The target is an aspartyl protease from unclassified Candidatus Kentron, possibly a single domain of it.

Target sequence: MGMFKKSVTVSNLFHMDKRFQADFWVDTGALYSFIPEDFLEEIHVEPTGKRNLILADGRTDTRLFGACNFEIDGFEEAVPCPIIFAPKASLFLLGATALENFGVGVDPISRDLKPILAVMGGFLASSGKAN

Starting nanobody, numbered sequentially along the chain: QVQLQESGGGLVQAGGSLRLSCAVSGILVSSLNSYWYRQAPGKQRELVAIIFSDGNQDYADSAKGRFTISRDNTKNTVYLQMDNLKPEDTAVYYCNAQRNGVSYWGQGTQVTVSS

Computed backbone of the complex, before any changes:
Amino acid sequence: MGMFKKSVTVSNLFHMDKRFQADFWVDTGALYSFIPEDFLEEIHVEPTGKRNLILADGRTDTRLFGACNFEIDGFEEAVPCPIIFAPKASLFLLGATALENFGVGVDPISRDLKPILAVMGGFLASSGKAN
Amino acid sequence: QVQLQESGGGLVQAGGSLRLSCAVSGILVSSLNSYWYRQAPGKQRELVAIIFSDGNQDYADSAKGRFTISRDNTKNTVYLQMDNLKPEDTAVYYCNAQRNGVSYWGQGTQVTVSS
Repeated sequence: MGMFKKSVTVSNLFHMDKRFQADFWVDTGALYSFIPEDFLEEIHVEPTGKRNLILADGRTDTRLFGACNFEIDGFEEAVPCPIIFAPKASLFLLGATALENFGVGVDPISRDLKPILAVMGGFLASSGKAN
Repeated sequence: QVQLQESGGGLVQAGGSLRLSCAVSGILVSSLNSYWYRQAPGKQRELVAIIFSDGNQDYADSAKGRFTISRDNTKNTVYLQMDNLKPEDTAVYYCNAQRNGVSYWGQGTQVTVSS
């Protein structure tokens, strides 16, 4: 269970001045991040498709799907992430695809997000200064 | 090492078409979220189109209906097809890709649309 929150600034992919900040529950069990639809409407995010979801109670629900820029407190870069339009008053959830896009994982001891080193086919993260 | 190389820019008359290519080496495009940005003189860089690793796409309002982002995994290349070009589309176009918190940028390709 994700038992902690991170402050996230969410902005429109195409209009960076349209944004809001909210505390997101970190939820590694959710593939996509969830944002209440009224917050997305306020920053003019348009859906690009739909996804069929299986809810915790076993019901199937079809939700609007889109993307936003995310800036997670403690990490410098804005990163485009997929999101689900959730009903008004829903929780803000930070899902697995956002964590992967930031290259971070959950540290259960500190209850925080930590960078993950990734080496794929000789690919190395660049720091510019040191090995 | 990861490298992105744009090509396909040039001078075109309004109403014409160009296809930009972003050849990627050192990483598979199928594992990336890929983007086209543009920057006109004196303006901030702006996102034009995005294709996620799962194939979902999105476009700026200025590009919808005229531009198409696509990916060819066998050529490890991302494309931006630009149709019905307008003088306002004049800019340097940059290919960008992201994976695991790392961002990669090309050097850019100039697109100039004459009236």

All structures and effects here come from comparing computed models of the complex, and none is measured.

The first trial changes glycine 101 to phenylalanine in the nanobody's CDR3. From what the model says, this likely diminishes binding. Neither the starting sequence nor the variant is placed reliably on the target, so contacts cannot explain the result. The starting sequence remains the parent sequence, the best design so far.

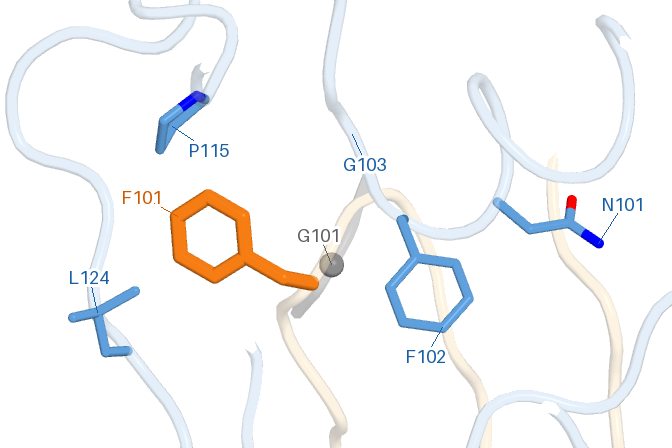
Glycine 101 to phenylalanine near target Asn101, Phe102 and Gly103, with the old side chain gray, the new one orange and target residues blue. Only one of the repeated predictions is pictured each time, with dashes for its possible hydrogen bonds; a bond that most other predictions lack is treated as absent in the text.

Next comes asparagine 56 to aspartate in CDR2. This variant is predicted to bind less strongly. The mutation adds a negative charge with little change in shape, but the binding mode is too uncertain to say what that charge meets. Asn56 stays.

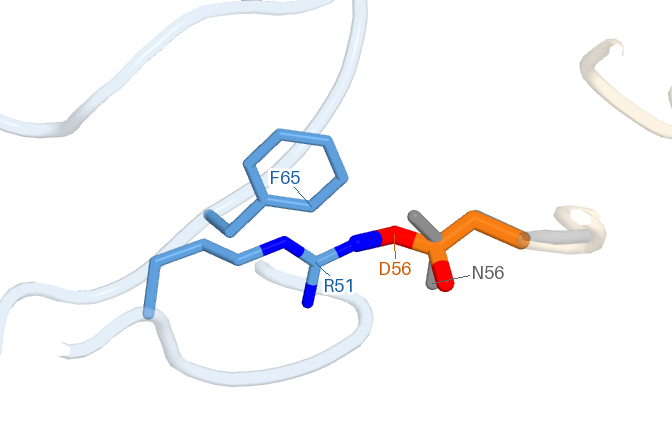
Asparagine 56 to aspartate, with target Arg51 and Phe65.

Glycine 101 to aspartate is a predicted loss for binding, again without a dependable model of the complex. Since both an aromatic and an acidic replacement fare worse, CDR3 may need glycine's small size or flexibility here. Gly101 is kept.

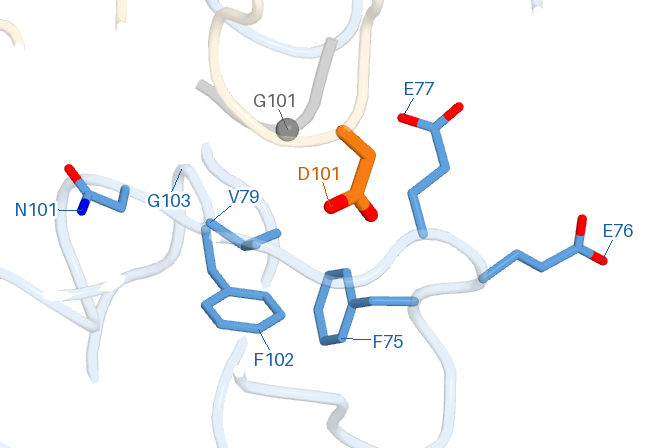
Glycine 101 to aspartate, with target Glu77, Val79, Asn101 and Phe102.

Phenylalanine 52 to tyrosine in CDR2 is paired with tyrosine 104 to arginine in CDR3. The variant is predicted to be a worse binder than the parent sequence. One mutation adds a hydroxyl and the other trades a ring for a positive charge, but no trustworthy interface emerges to separate their effects. Both are dropped.

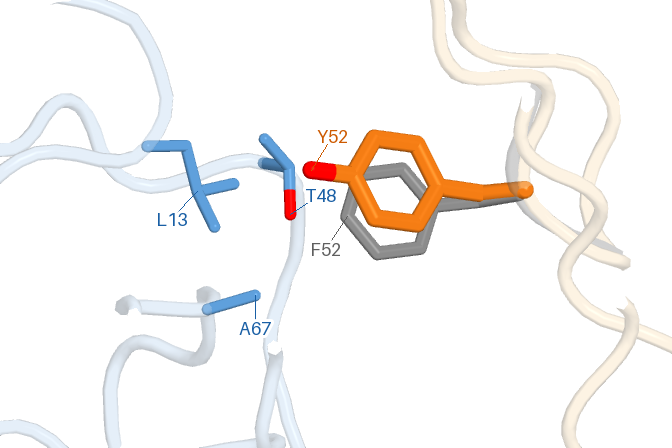
Phenylalanine 52 to tyrosine near target Leu13, Thr48 and Ala67, with the old binder superimposed on the new pose.

Phenylalanine 52 to tyrosine is then combined with tyrosine 59 to leucine, also in CDR2. According to the model, the pair likely weakens binding. The nanobody's placement stays unresolved and offers no explanation. The parent sequence is unchanged.

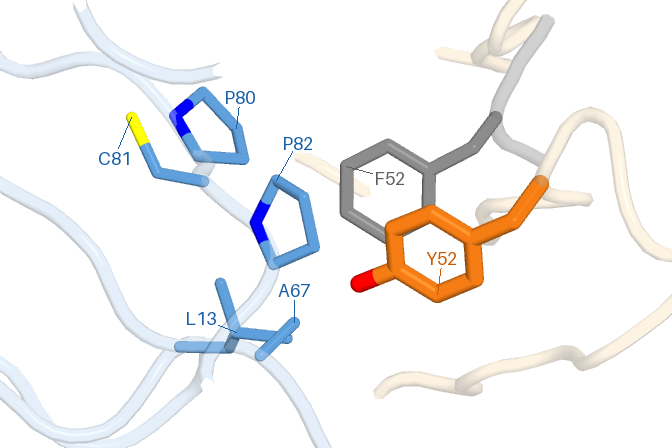
Phenylalanine 52 to tyrosine, with target Leu13, Ala67, Pro80, Cys81 and Pro82.

The next trial changes glutamine 98 to arginine in CDR3. This variant is predicted to bind far more strongly. The model now settles on a defined complex, in which Arg98 forms a salt bridge with target Glu77, rests against Val79 and hydrogen bonds to the backbone of target Asn101. Arginine offers a long, partly nonpolar stem and a positive tip that glutamine lacks, a combination that plausibly anchors the loop. Arg98 joins the parent sequence.

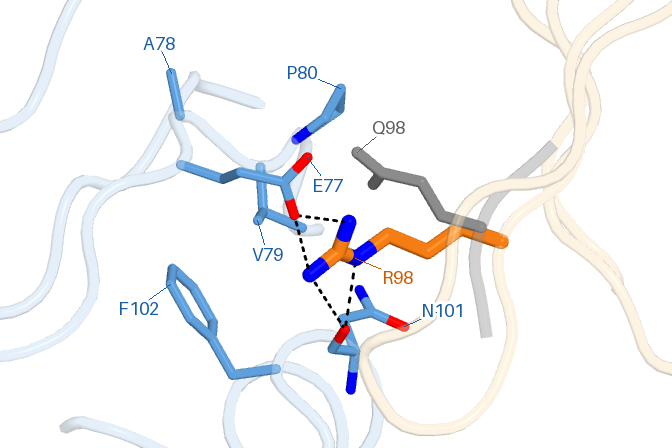
Glutamine 98 to arginine, with target Glu77, Val79 and Asn101.

Asparagine 100 to leucine, also in CDR3, is a predicted gain for binding. The asparagine only grazes target Glu100, Phe102 and Gly103, whereas leucine lies against Glu100. Even a charged residue has nonpolar carbons to lean on, and this closer fit may contribute. Leu100 is carried forward.

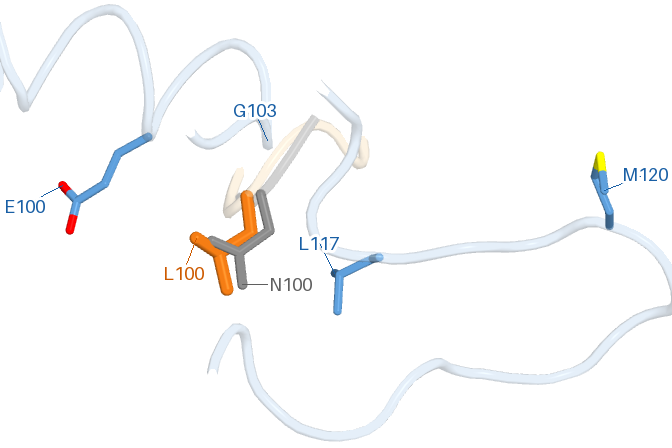
Asparagine 100 to leucine, with target Glu100, Gly103 and Leu117.

With asparagine 56 to glutamine, the nanobody is expected to be about as good a binder as the parent sequence. Asn56 hydrogen bonds to target Thr48 and sits against Phe65. The longer glutamine keeps only the Phe65 contact, which suggests the hydrogen bond is dispensable here. The mutation is not adopted.

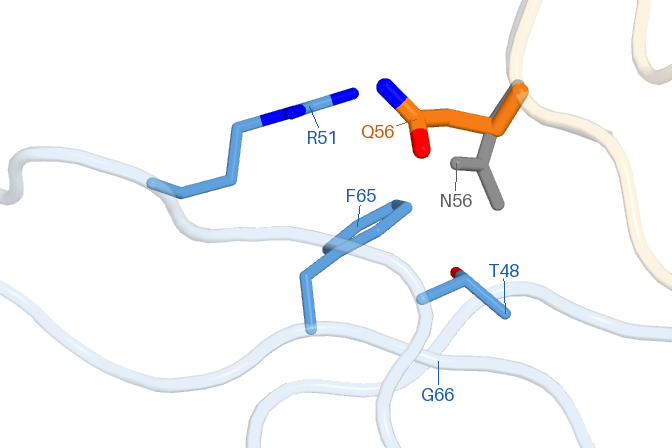
Asparagine 56 to glutamine, with target Thr48, Arg51, Phe65 and Gly66.

Aspartate 54 to methionine in CDR2 comes together with arginine 98 to methionine. From what the model says, the pair likely diminishes binding greatly. In the parent sequence, Asp54 hydrogen bonds to target Tyr32 and forms a salt bridge with Arg51, while Arg98 pairs with Glu77. Methionine can replace neither charge, and the complex is no longer reliably modelled. The loss cannot be divided between the two mutations, and both are discarded.

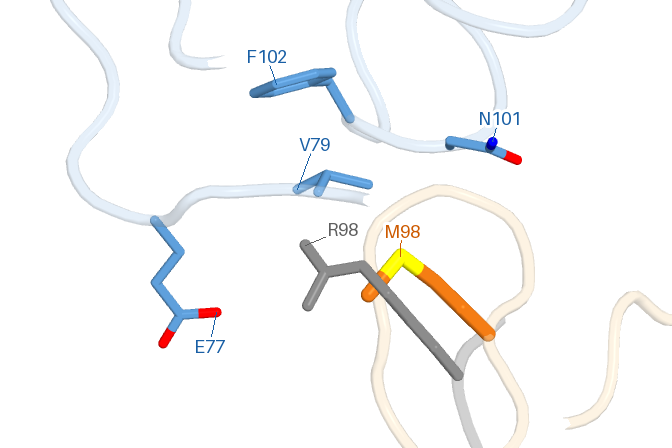
Arginine 98 to methionine, with target Glu77, Val79, Asn101 and Phe102.

The leucine 100 to arginine variant is expected to bind about as strongly as the parent sequence. Arginine gives up leucine's packing against target Glu100 and merely brushes the stretch from Glu100 to Gly103, forming no salt bridge despite the nearby acid. Packing alone therefore seems not to explain this position's preferences. Leu100 stays.

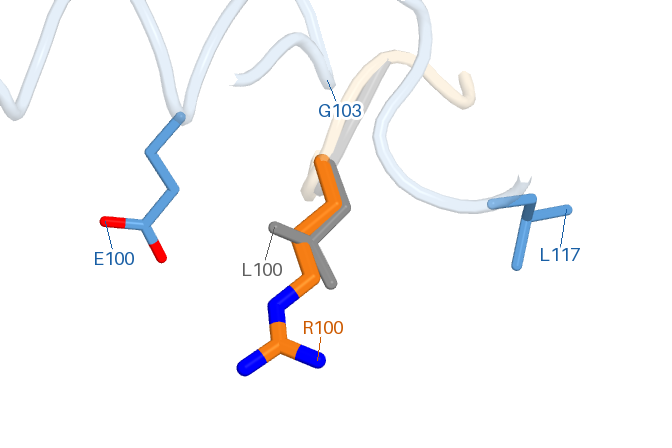
Leucine 100 to arginine, with target Glu100, Gly103 and Leu117.

Glutamine 57 to tyrosine in CDR2 is predicted to be roughly binding-neutral. Both side chains make only glancing contact with target Thr48, so the ring apparently finds little to engage. Elsewhere, the salt bridge from nanobody Asp54 to target Arg51 disappears with no clear net cost. Gln57 is retained.

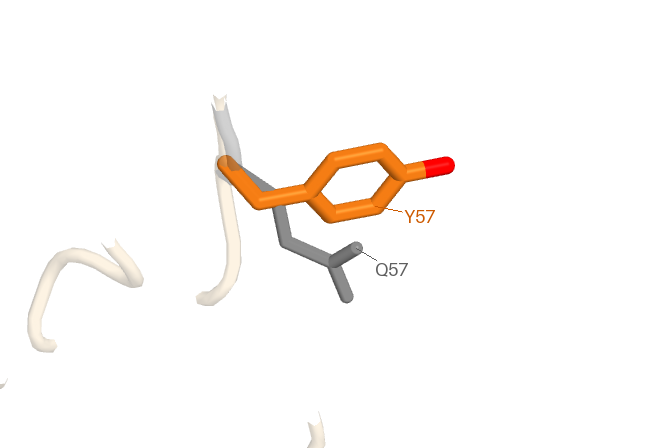
Glutamine 57 to tyrosine, with no target residue near enough to be drawn.

Tyrosine 35 to tryptophan in CDR1 is tried with leucine 100 to tyrosine. The variant is modelled as a worse binder than the parent sequence. Trp35 rests on target Pro80 as the tyrosine does. Tyr100 keeps the packing against target Glu100 and adds a hydrogen bond between their backbones, while nanobody Leu47 gains contact with target Leu13. These contacts do not account for the decline, a reminder that more contacts need not mean a better design. Neither mutation is kept.

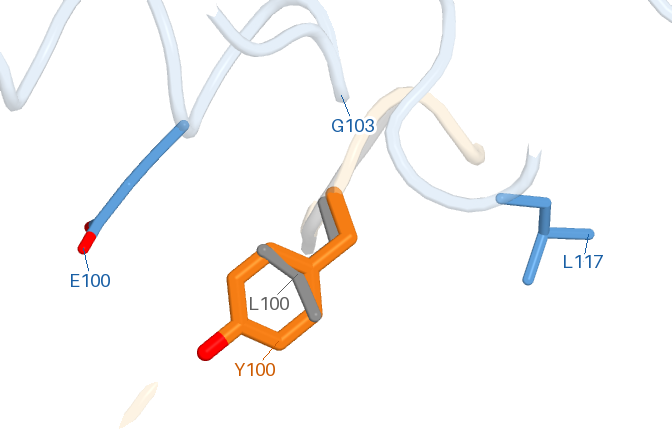
Leucine 100 to tyrosine, with target Glu100, Gly103 and Leu117.

The next trial combines asparagine 56 to aspartate, glutamine 57 to asparagine, tyrosine 59 to valine and glycine 101 to asparagine. The model suggests that this set greatly weakens binding. The variant has no dependable placement. In the parent sequence, Asn56 engages target Thr48 and Phe65, and Gly101 shares a backbone hydrogen bond with target Asn101, while Gln57 and Tyr59 are peripheral. Earlier single mutations make positions 56 and 101 suspects, but nothing isolates the cause. The set is rejected.

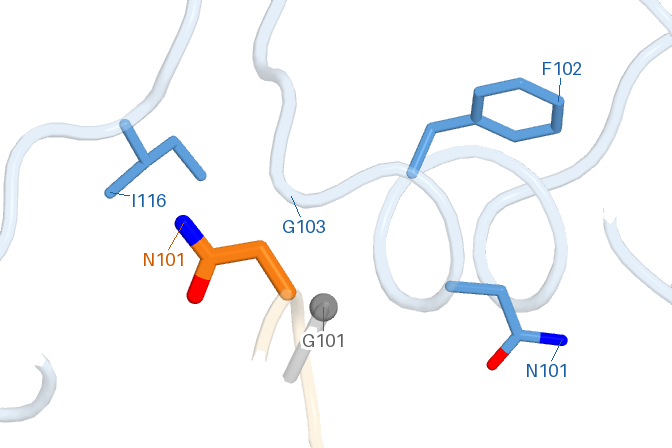
Glycine 101 to asparagine, with target Asn101, Phe102, Gly103 and Ile116.

Asparagine 56 to glutamine is now paired with tyrosine 59 to phenylalanine. This variant is predicted to bind more strongly. Gln56 again keeps the contact with target Phe65 and loses the hydrogen bond to Thr48, and Phe59, like the tyrosine, only skims target Phe14. Because Gln56 alone is neutral on the same parent sequence, the gain appears to need Phe59, alone or in combination, though the contacts do not show why. Both are carried forward.

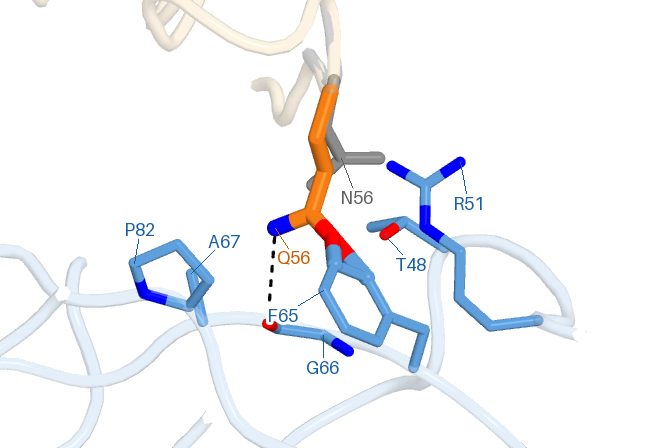
Asparagine 56 to glutamine, with target Thr48, Arg51, Phe65 and Gly66.

In CDR1, leucine 28 to serine, asparagine 33 to aspartate and tyrosine 35 to phenylalanine are made along with serine 53 to lysine in CDR2. Together they are a predicted gain for binding. Position 28 has no lasting target contact either way. Asp33 loses asparagine's hydrogen bond to target Asn101, and Phe35 preserves the ring contact with Pro80. Lys53 reaches the edge of target Glu100 and Asn101, where serine makes no consistent contact, and its charge may suit the nearby acid. Nanobody Gln56 also gains packing against target Gly66, while nanobody Ile50 leaves Pro80. No single mutation can be credited, and all four enter the parent sequence.

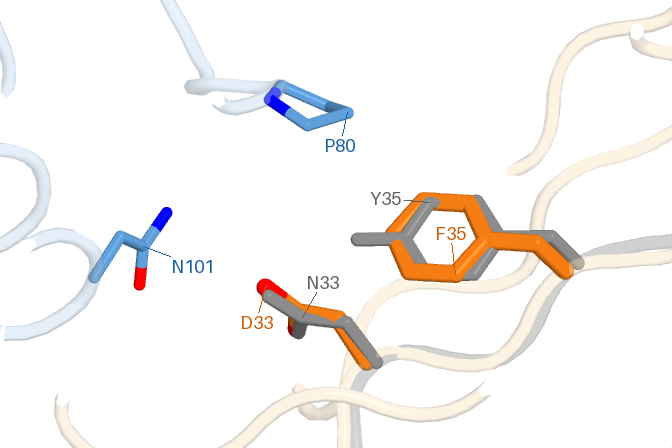
Tyrosine 35 to phenylalanine and asparagine 33 to aspartate, with target Pro80 and Asn101.

With phenylalanine 59 to leucine and arginine 98 to asparagine, the nanobody is expected to be a worse binder than the parent sequence. Leu59 remains marginal beside target Phe14. The short, neutral Asn98 still hydrogen bonds to the backbone of target Asn101 but loses Glu77 and Val79. Nanobody Ile50 also parts from target Leu13, and Gln56 loses a hydrogen bond to the backbone of target Gly66. Removing arginine is a plausible cause, though it is not tested alone. Both mutations are dropped.

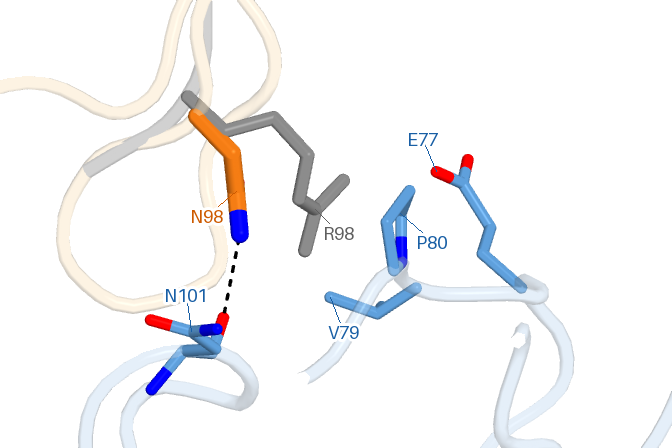
Arginine 98 to asparagine, with target Glu77, Val79, Pro80 and Asn101.

Phenylalanine 52 to tyrosine is combined with aspartate 58 to asparagine in CDR2. From what the model says, this likely diminishes binding sharply. In the parent sequence, Phe52 nestles against target Ala67, Pro80, Cys81 and Pro82, and Asp58 lies against Phe14 and Thr48. The variant can no longer be placed with confidence. A hydroxyl may fit poorly in that nonpolar patch, consistent with every Tyr52 variant faring worse, although each carries a second mutation. The parent sequence stands.

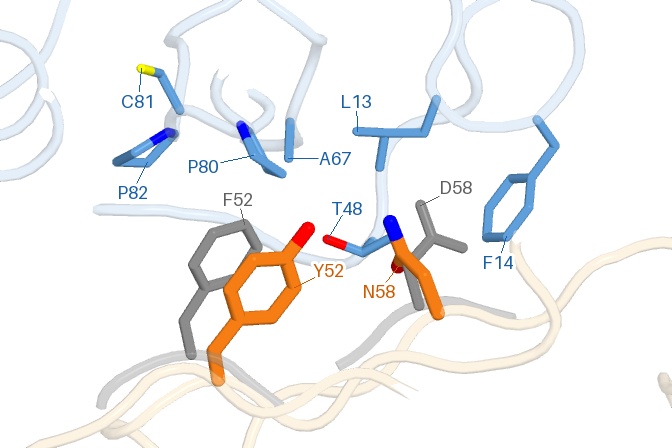
Phenylalanine 52 to tyrosine and aspartate 58 to asparagine, with target Phe14, Thr48, Ala67, Pro80, Cys81 and Pro82.

The aspartate 58 to valine variant is expected to bind more strongly. Where aspartate lies against target Phe14 and Thr48, valine meets Leu13 and Phe14, and a nonpolar side chain presumably suits this hydrophobic pair better than a charge. Nanobody Gln56 picks up packing against Thr48. The gain comes even though nanobody Asp61 now sits near the similarly charged target Glu46. Val58 is kept.

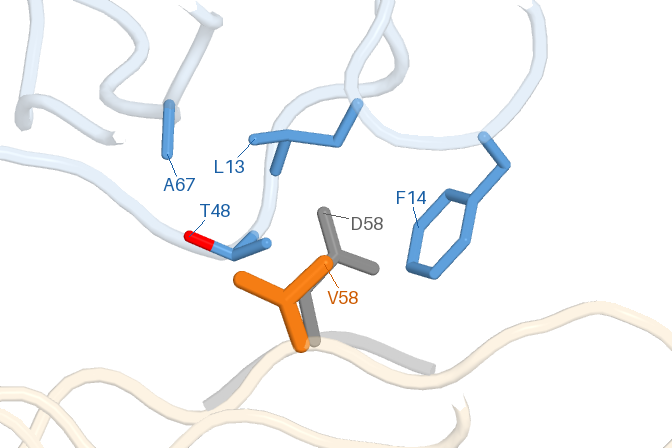
Aspartate 58 to valine, with target Leu13, Phe14, Thr48 and Ala67.

This variant is the best design overall, with a confidently modelled interface and far better predicted binding than the start. It carries Ser28, Asp33, Phe35, Lys53, Gln56, Val58, Phe59, Arg98 and Leu100.

Final sequence: QVQLQESGGGLVQAGGSLRLSCAVSGISVSSLDSFWYRQAPGKQRELVAIIFKDGQQVFADSAKGRFTISRDNTKNTVYLQMDNLKPEDTAVYYCNARRLGVSYWGQGTQVTVSS

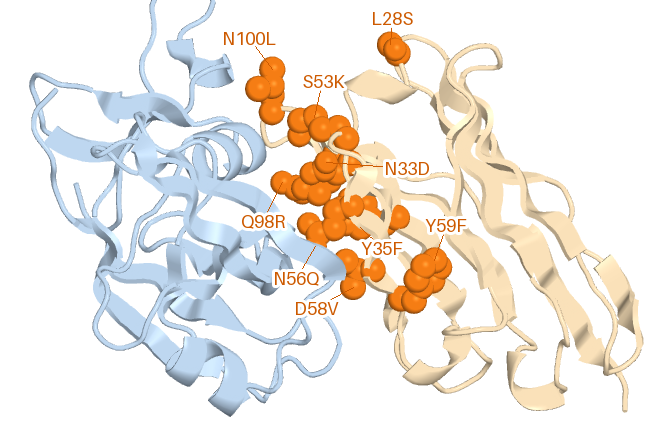
The final complex, with the target pale blue, the nanobody pale orange and side chains that differ from the start as orange spheres.

Against this target, the predictions favor a long, positive side chain at nanobody position 98, where arginine reaches target Glu77, Val79 and the Asn101 backbone. They also favor nonpolar cover for two patches. Nanobody Phe52 and Phe35 cover the one around target Pro80, while Val58, Ile50, Leu47 and Ala60 cover target Leu13 and Phe14.

Polar contacts complete the modelled interface. Nanobody Asp54 hydrogen bonds to target Tyr32, Gln56 to Thr48 and the Gly66 backbone, and Lys53 and the Gly101 backbone to target Asn101. Framework Lys64 forms a salt bridge with target Glu46. At the margins, nanobody position 57 accepts glutamine or tyrosine, and position 100 does better with leucine or arginine than with asparagine.

The predictions argue against replacing nanobody Gly101 and against aspartate at positions 56 and 58. With less certainty, since these mutations only appear in combinations, they also discourage tyrosine at position 52 and uncharged replacements for Asp54 or Arg98.